Mutating a Nanobody Against an IucA/IucC-like Protein

The target is the aerobactin siderophore biosynthesis IucA/IucC-like C-terminal domain-containing protein from Bacillales: MLSTFTPNEMSVLEEKYRLTYKTGTSDLSSQVSLLLNEDKLHLYLTEVKTKTKAANLSVAASLFVKRYSFAVLVALYSMSVMNKRMDFSADNLSIQTFDESDTIWLPSIKFERLHLSPALETDRLNWRREVLTEIFSNHIDVLFSYLTKVSKLSKRIMWENLYTYIVWMYSNLLADNHYVDQHHIIIDDFDWMTSIGKGDVFGEYIENPFLHFRSSIDSISILDGTPHKRITCCLSYLTESKGSFCKNCPIERKRRKE

The starting nanobody, numbered sequentially like the target, is: QVQLQESGGGLVQTGGSLRLSCKASGRTGGVWMMAWSRQAPGKQREFVASINVNYGDTYYSGSVKGRFTVSRDNAKETVYLQMNDLKPEDSAVYYCAASNDIDAGSLLERYDYWGRGTQVTVSS

The two are predicted to dock like this:
Amino acid sequence: MLSTFTPNEMSVLEEKYRLTYKTGTSDLSSQVSLLLNEDKLHLYLTEVKTKTKAANLSVAASLFVKRYSFAVLVALYSMSVMNKRMDFSADNLSIQTFDESDTIWLPSIKFERLHLSPALETDRLNWRREVLTEIFSNHIDVLFSYLTKVSKLSKRIMWENLYTYIVWMYSNLLADNHYVDQHHIIIDDFDWMTSIGKGDVFGEYIENPFLHFRSSIDSISILDGTPHKRITCCLSYLTESKGSFCKNCPIERKRRKE
Amino acid sequence: QVQLQESGGGLVQTGGSLRLSCKASGRTGGVWMMAWSRQAPGKQREFVASINVNYGDTYYSGSVKGRFTVSRDNAKETVYLQMNDLKPEDSAVYYCAASNDIDAGSLLERYDYWGRGTQVTVSS
């Protein structure tokens, strides 16, 4: 028997992690399965570029990955906080844009089917591997491959964009005593996903793509809320609304000594 | 649980400069975005500038871009608004705001904490 989110869980996911059950009214709303097509993705990113006045398609793609990261966050919240798996297939996911602002594009994520499958009592470790494989290897890496083909944006930038949001959510969860009973699972899931899990969970990788971001910079501690220090530039400074490098941009960090 | 206090407002001649400060206190560890807005008499509050206090991403309204600069100190507890080439249209009460939302950007409705404001008056 499949289950659904409680009203409290829906409220958190809608308010903090951009989940929606509503259909957007903008041309920047699309089912994700339709974007797994080079021509359609190119048209979509061209509209993102226009809306955000991004300098080129690589900048638009970088921003798209930041916005789409919330889809991953919803599924990870369900896994770590609720011990439940979401259907992360491309035909179950859509991006919903509401024309709420002329200055910033902040879409919501819709799951067409909100059916949750509980973890197997006898083997949560294998269940977690399967959940993460569905999210990353079977969905996110496929989408990243299309984004690279269309925009020429490096997958390394895309994985680091996503990593930034994962750190943000897991840090929030550990700072909130509401989740104190789940803190040990939250920490274990974060550590497994970002270091222990092998490359094949994420796609055709020899090494876990998140591991490079952990081991090549200062230790990241989600326990004290320390934000991720980026190795790659996210290109956000090349949109109309931004006039400076991000704090963790490698160029800016080197220029700003303590 | 986050308290914001603006300072640095005052009277300045057209073409002059001012620097506003906003100190955050309380449970500031969860603050990701800080913003400046302004409201002139008889007008609606409008977005001016914002900064992600952890990653340094900045946003500016079209009316101030190129003249105003938002920045933060290394402690992440104070943000500044450097206002150059001031015009009479910039006269307003300037408010500081803060949010836990990593992507609040220029969307003032996503800011949960607000300061009391500081007056900026630009004379001809």

All structures and binding changes here are computed predictions, not measurements.

Problem: In the starting design, our first template, CDR1 Trp32 rests against the target's Trp168 and Pro227, and CDR3 Ile102 against its Tyr165 and Trp168. Is W32M+I102M likely to hurt the interaction?

Solution: Yes, predicted binding is far worse, and the template stays. No reliable pose emerges. Flexible methionines may fit around Trp168 less snugly, but neither mutation can be blamed alone.

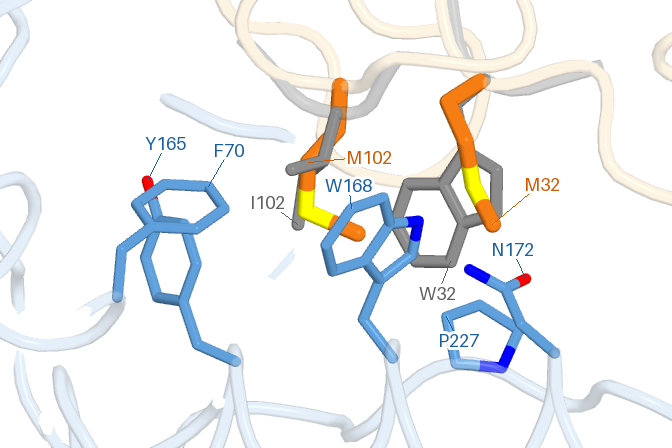
W32M+I102M overlaid on the earlier pose near target Tyr165, Trp168 and Pro227, with old side chains gray, new ones orange and target residues blue. Here and below, any dashes link polar atoms that lie close in one sampled model; only those that persist from model to model count as bonds in the text.

Problem: Gly30 in CDR1 has no lasting contact with the target. Following G30L, how does the binder compare with the template?

Solution: It is predicted to bind better and becomes the template. Leu30 only grazes target Ala175, but the pose shifts: binder Arg27 hydrogen-bonds to that residue's backbone, and binder Tyr60 meets target Gly243, while binder Tyr59 leaves target Ile104. Replacing a flexible glycine may help by settling the loop.

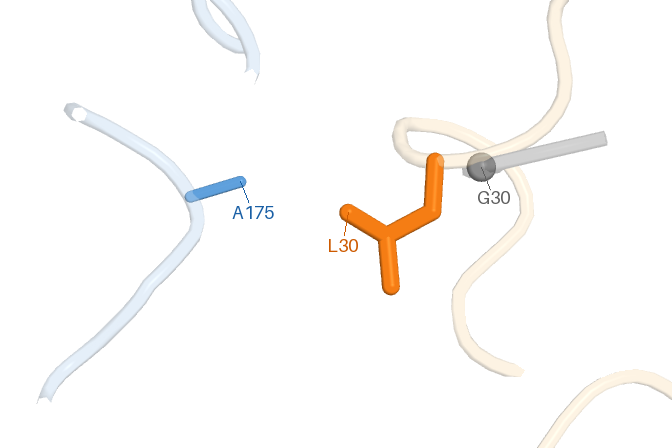
G30L with target Ala175.

Problem: Ser106 in CDR3 brushes target Ile104. Describe how the S106D variant binds.

Solution: It is expected to bind more weakly and is dropped. Asp106 lightly touches target Asp102 and Ile104, and the pose moves, undoing the new contacts of binder Arg27 and Tyr60. An acid is probably unwelcome beside this acidic loop.

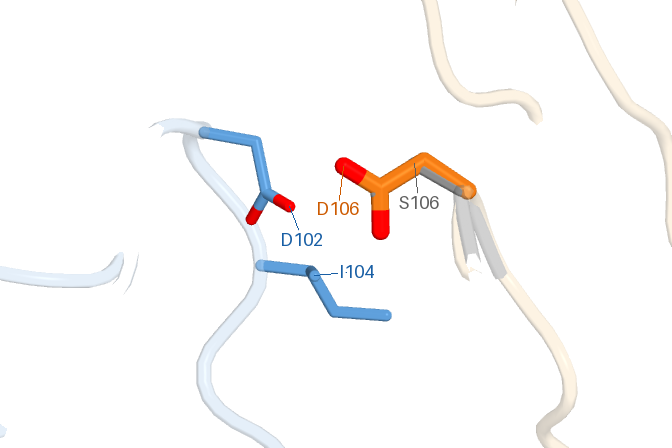
S106D with target Asp102 and Ile104, the old binder overlaid on the new pose.

Problem: Neither Gly29 in CDR1 nor Glu109 in CDR3 makes steady contact with the target. Is G29S+E109R favourable?

Solution: Yes, predicted binding improves, and both mutations join the template. Ser29 skims target Gly225, and Arg109 forms a salt bridge with target Glu100. The pose adjusts, bringing binder Tyr55, Tyr59 and Leu107 against target Pro227, Ile104 and Glu100, respectively. Reversing the charge plausibly suits the acidic loop, though this step cannot separate the two mutations.

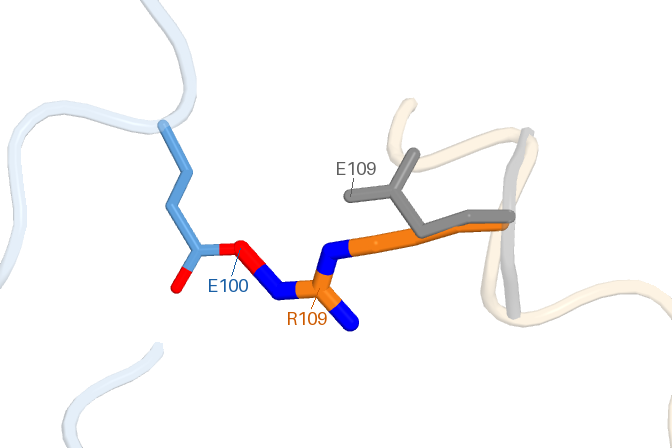
E109R with target Glu100, the old binder overlaid on the new pose.

Problem: CDR2 Asn54 lies against target Pro227 and shares a backbone hydrogen bond with target Lys247, while binder Ile102 sits on target Tyr165 and Trp168. Would N54P+I102W weaken the interaction?

Solution: Yes, the prediction is much worse, and we discard the pair. The variant has no trustworthy pose. Proline restricts the backbone and cannot donate a hydrogen bond, and tryptophan may be too bulky for its site. Either could be responsible.

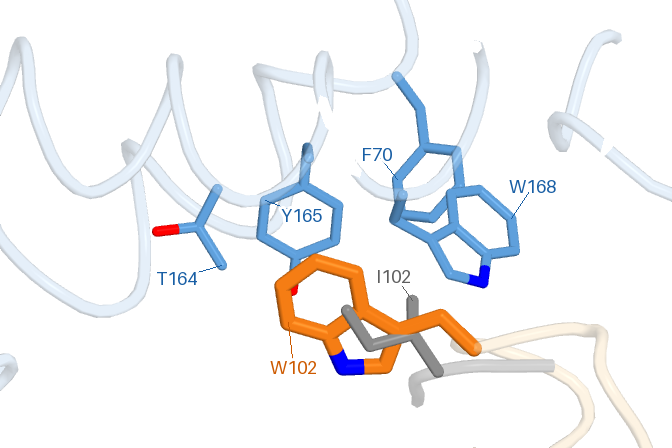
I102W with target Phe70, Thr164, Tyr165 and Trp168.

Problem: Leu107 in CDR3 nestles against target Glu100 and Leu106. How does the binder fare after L107F?

Solution: Its modelled binding is worse, so leucine stays. Phe107 keeps the contact with Leu106 but loses Glu100, suggesting that a flat ring fits less well than a branched chain.

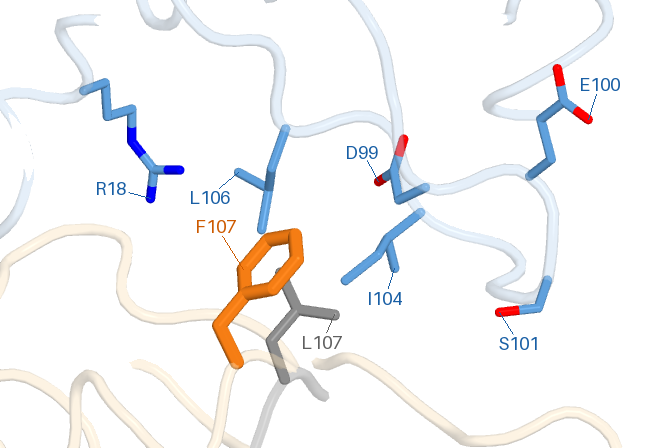
L107F with target Glu100, Ile104 and Leu106.

Problem: CDR3 Asn100 hydrogen-bonds to target Asn172 and, through its backbone, to target Trp168. Describe the binding of the N100S variant.

Solution: It is predicted to be weaker, and the template stands. The backbone bond survives, but the bond to Asn172 disappears, probably because serine is too short.

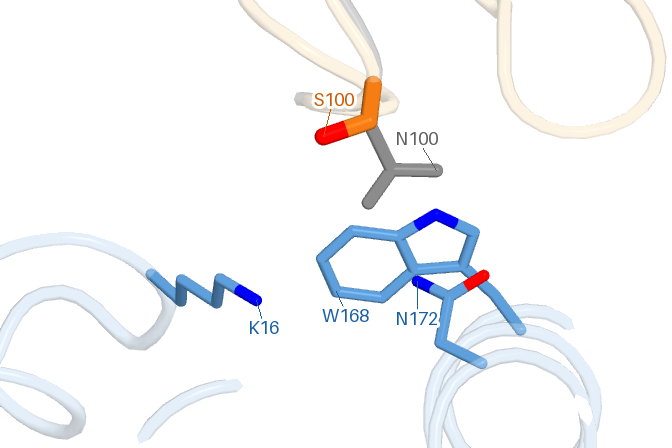
N100S with target Lys16, Trp168 and Asn172.

Problem: Thr58 in CDR2 makes only glancing contact with target Ser241. Is T58S a favourable change?

Solution: It is neutral in the prediction and is not kept. Ser58 brushes target Ser241, Lys242 and Gly243. Threonine's extra methyl group seems to contribute little here.

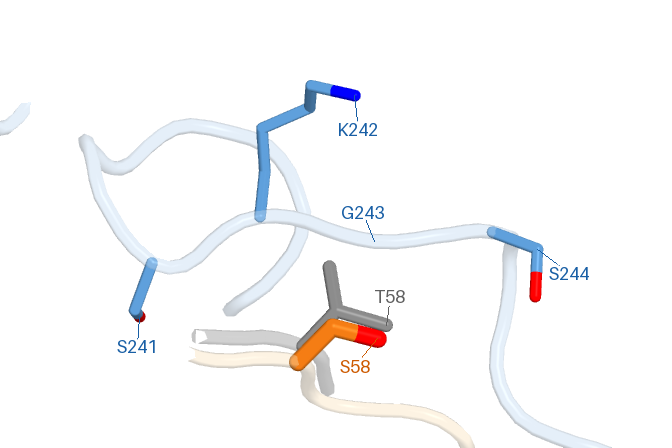
T58S with target Ser241, Lys242 and Gly243.

Problem: Gly56 in CDR2 grazes target Ser244, Cys246 and Lys247. Is G56A likely to harm binding?

Solution: No, predicted binding stays about the same, and we keep glycine. Ala56 lightly touches target Phe245, Cys246 and Asn248. As the pose shifts, binder Trp32, Asn54 and Tyr55 leave target Pro227 and find target Val167 or His228. These gains and losses may cancel.

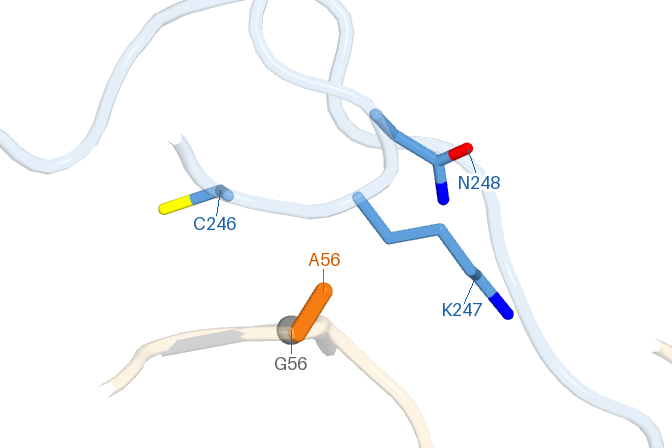
G56A with target Cys246, Lys247 and Asn248, the old binder overlaid on the new pose.

Problem: Binder Leu107 still rests on target Glu100 and Leu106. Following L107Y, how does the variant compare with the template?

Solution: Its computed binding is worse, and it is set aside. Tyr107 keeps both contacts and adds a hydrogen bond to Glu100, so the contacts do not explain the loss. Together with L107F, this suggests that aromatic rings suit the site poorly.

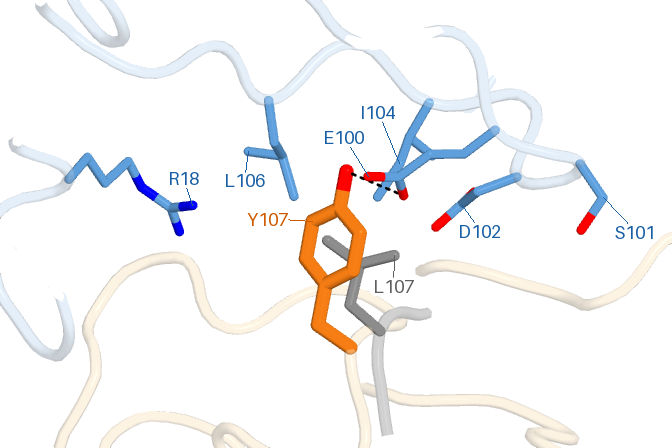
L107Y with target Glu100, Ile104 and Leu106.

Problem: Binder Arg109 forms a salt bridge with target Glu100. Describe how the R109S variant binds.

Solution: It is expected to bind much like the template, which keeps arginine. Ser109 has no steady target contact, so the bridge appears dispensable. The earlier gain may instead reflect the removal of Glu109, the addition of Ser29, or both.

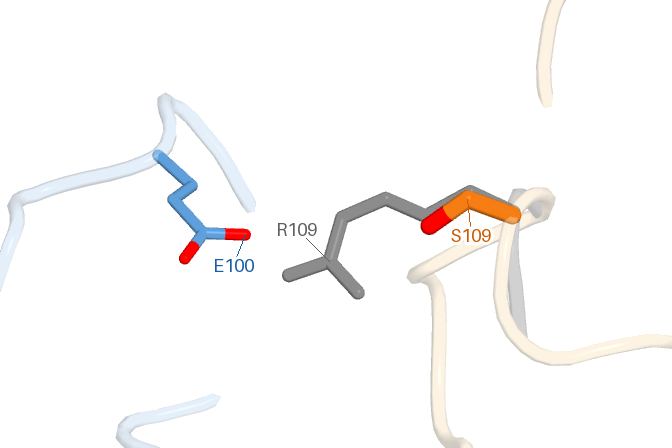
R109S with target Glu100.

Problem: Gly105 in CDR3 just reaches target Ile104. Does G105L favour binding?

Solution: The predicted effect is neutral, so it is not carried forward. Leu105 skims target Arg67 and Ile104, and the pose trades Pro227 contacts for Val167 and His228, as with G56A. The leucine seems to fit without burying much surface.

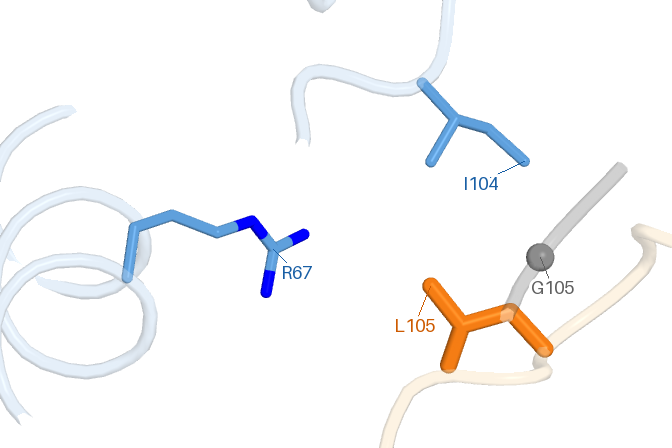
G105L with target Arg67 and Ile104.

Problem: Binder Asn100 holds its hydrogen bonds to target Trp168 and Asn172. Is N100D likely to hurt the interaction?

Solution: Yes, it likely does, and asparagine remains. Asp100 keeps the backbone bond and gains a salt bridge with target Lys16, but loses Asn172. Serine loses the same partner, which suggests that this hydrogen bond matters more than the added charge pair.

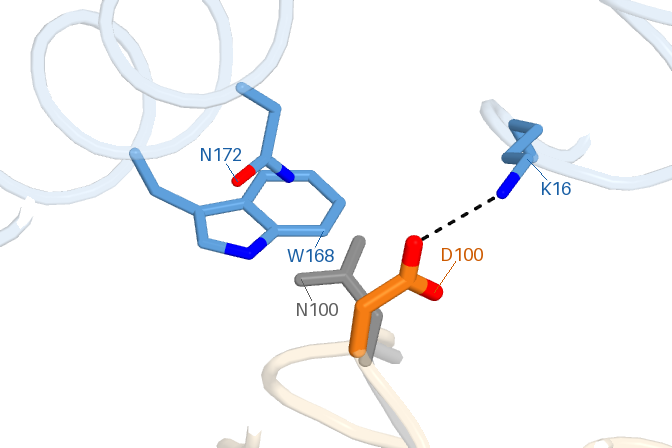
N100D with target Lys16, Trp168 and Asn172.

Problem: Binder Trp32 spans target Trp168 and Pro227. How does the W32V variant compare with the template?

Solution: It is predicted to bind worse and is dropped. Val32 reaches only Trp168. The pose shifts, and although CDR3 gains some packing, binder Tyr55 loses target Pro227 and its hydrogen bond to the His228 backbone, while binder Tyr59 loses target Ile104. The large ring probably helps position neighbouring CDR2.

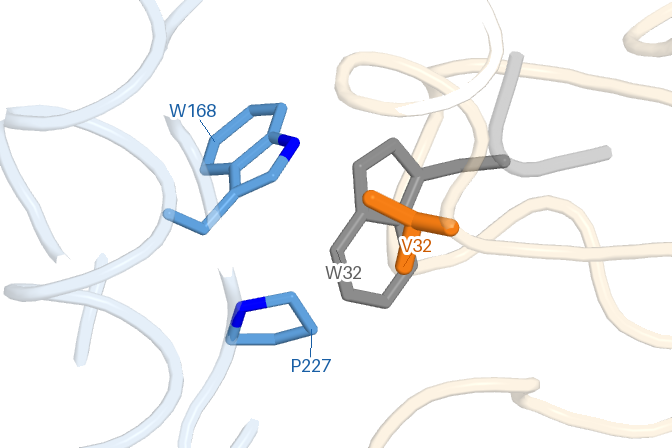
W32V with target Trp168 and Pro227.

Problem: CDR3 Arg110 hydrogen-bonds to the backbone of target Glu15 but sits near the similarly charged target Arg18. Describe how the R110Y variant binds.

Solution: It is predicted to bind more tightly and becomes the template. Tyr110 lies against target Arg18 and Leu106. Binder Ser106 also gains a hydrogen bond to target Thr103, and binder Leu107 reaches target Ile104. Replacing repulsion with ring packing probably outweighs the lost bond to Glu15.

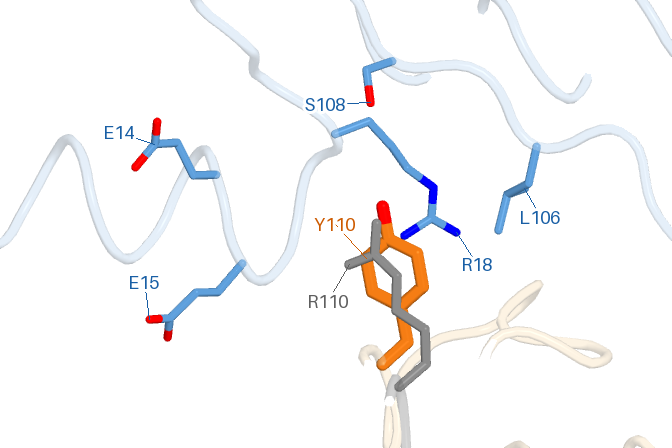
R110Y with target Glu15, Arg18 and Leu106.

The best design carries G29S+G30L+E109R+R110Y, with a confidently modelled interface and far better predicted binding than the start: QVQLQESGGGLVQTGGSLRLSCKASGRTSLVWMMAWSRQAPGKQREFVASINVNYGDTYYSGSVKGRFTVSRDNAKETVYLQMNDLKPEDSAVYYCAASNDIDAGSLLRYYDYWGRGTQVTVSS

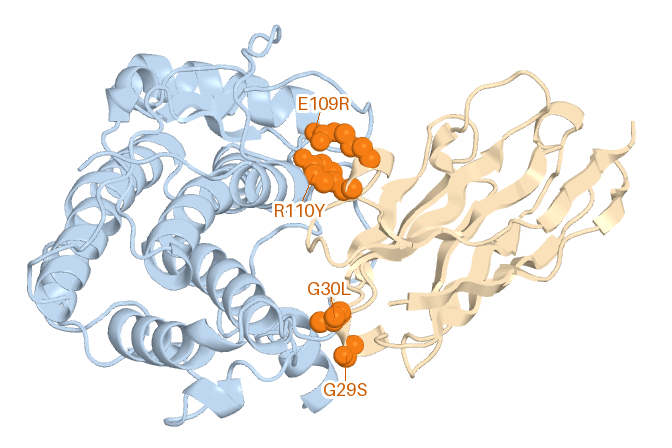
The final complex, with the target pale blue, the binder pale orange and the mutated side chains as orange spheres.

The predictions favour a hydrophobic core on the target's helical Tyr165 and Trp168, supplied by binder Ile102 and a large aromatic at 32 that also reaches target Pro227. Beside it, a neutral amide at binder 100 bonds to target Asn172. Binder Tyr55 on target Pro227 and His228, and binder Asp103 paired with target Arg67, also support the modelled interface, though neither is mutated here.

Along the target loop from Glu100 to Leu106, the predictions favour a small, uncharged residue at binder 106 and leucine at 107. They prefer tyrosine to arginine at 110, facing target Arg18, and leucine to glycine at 30. Binder positions 56, 58, 105 and 109 tolerate the individual changes tried.

They argue against an acid at 106, aromatics at 107, serine or aspartate at 100, valine at 32, and the pairs W32M+I102M and N54P+I102W. An extra salt bridge or hydrogen bond does not by itself ensure better predicted binding.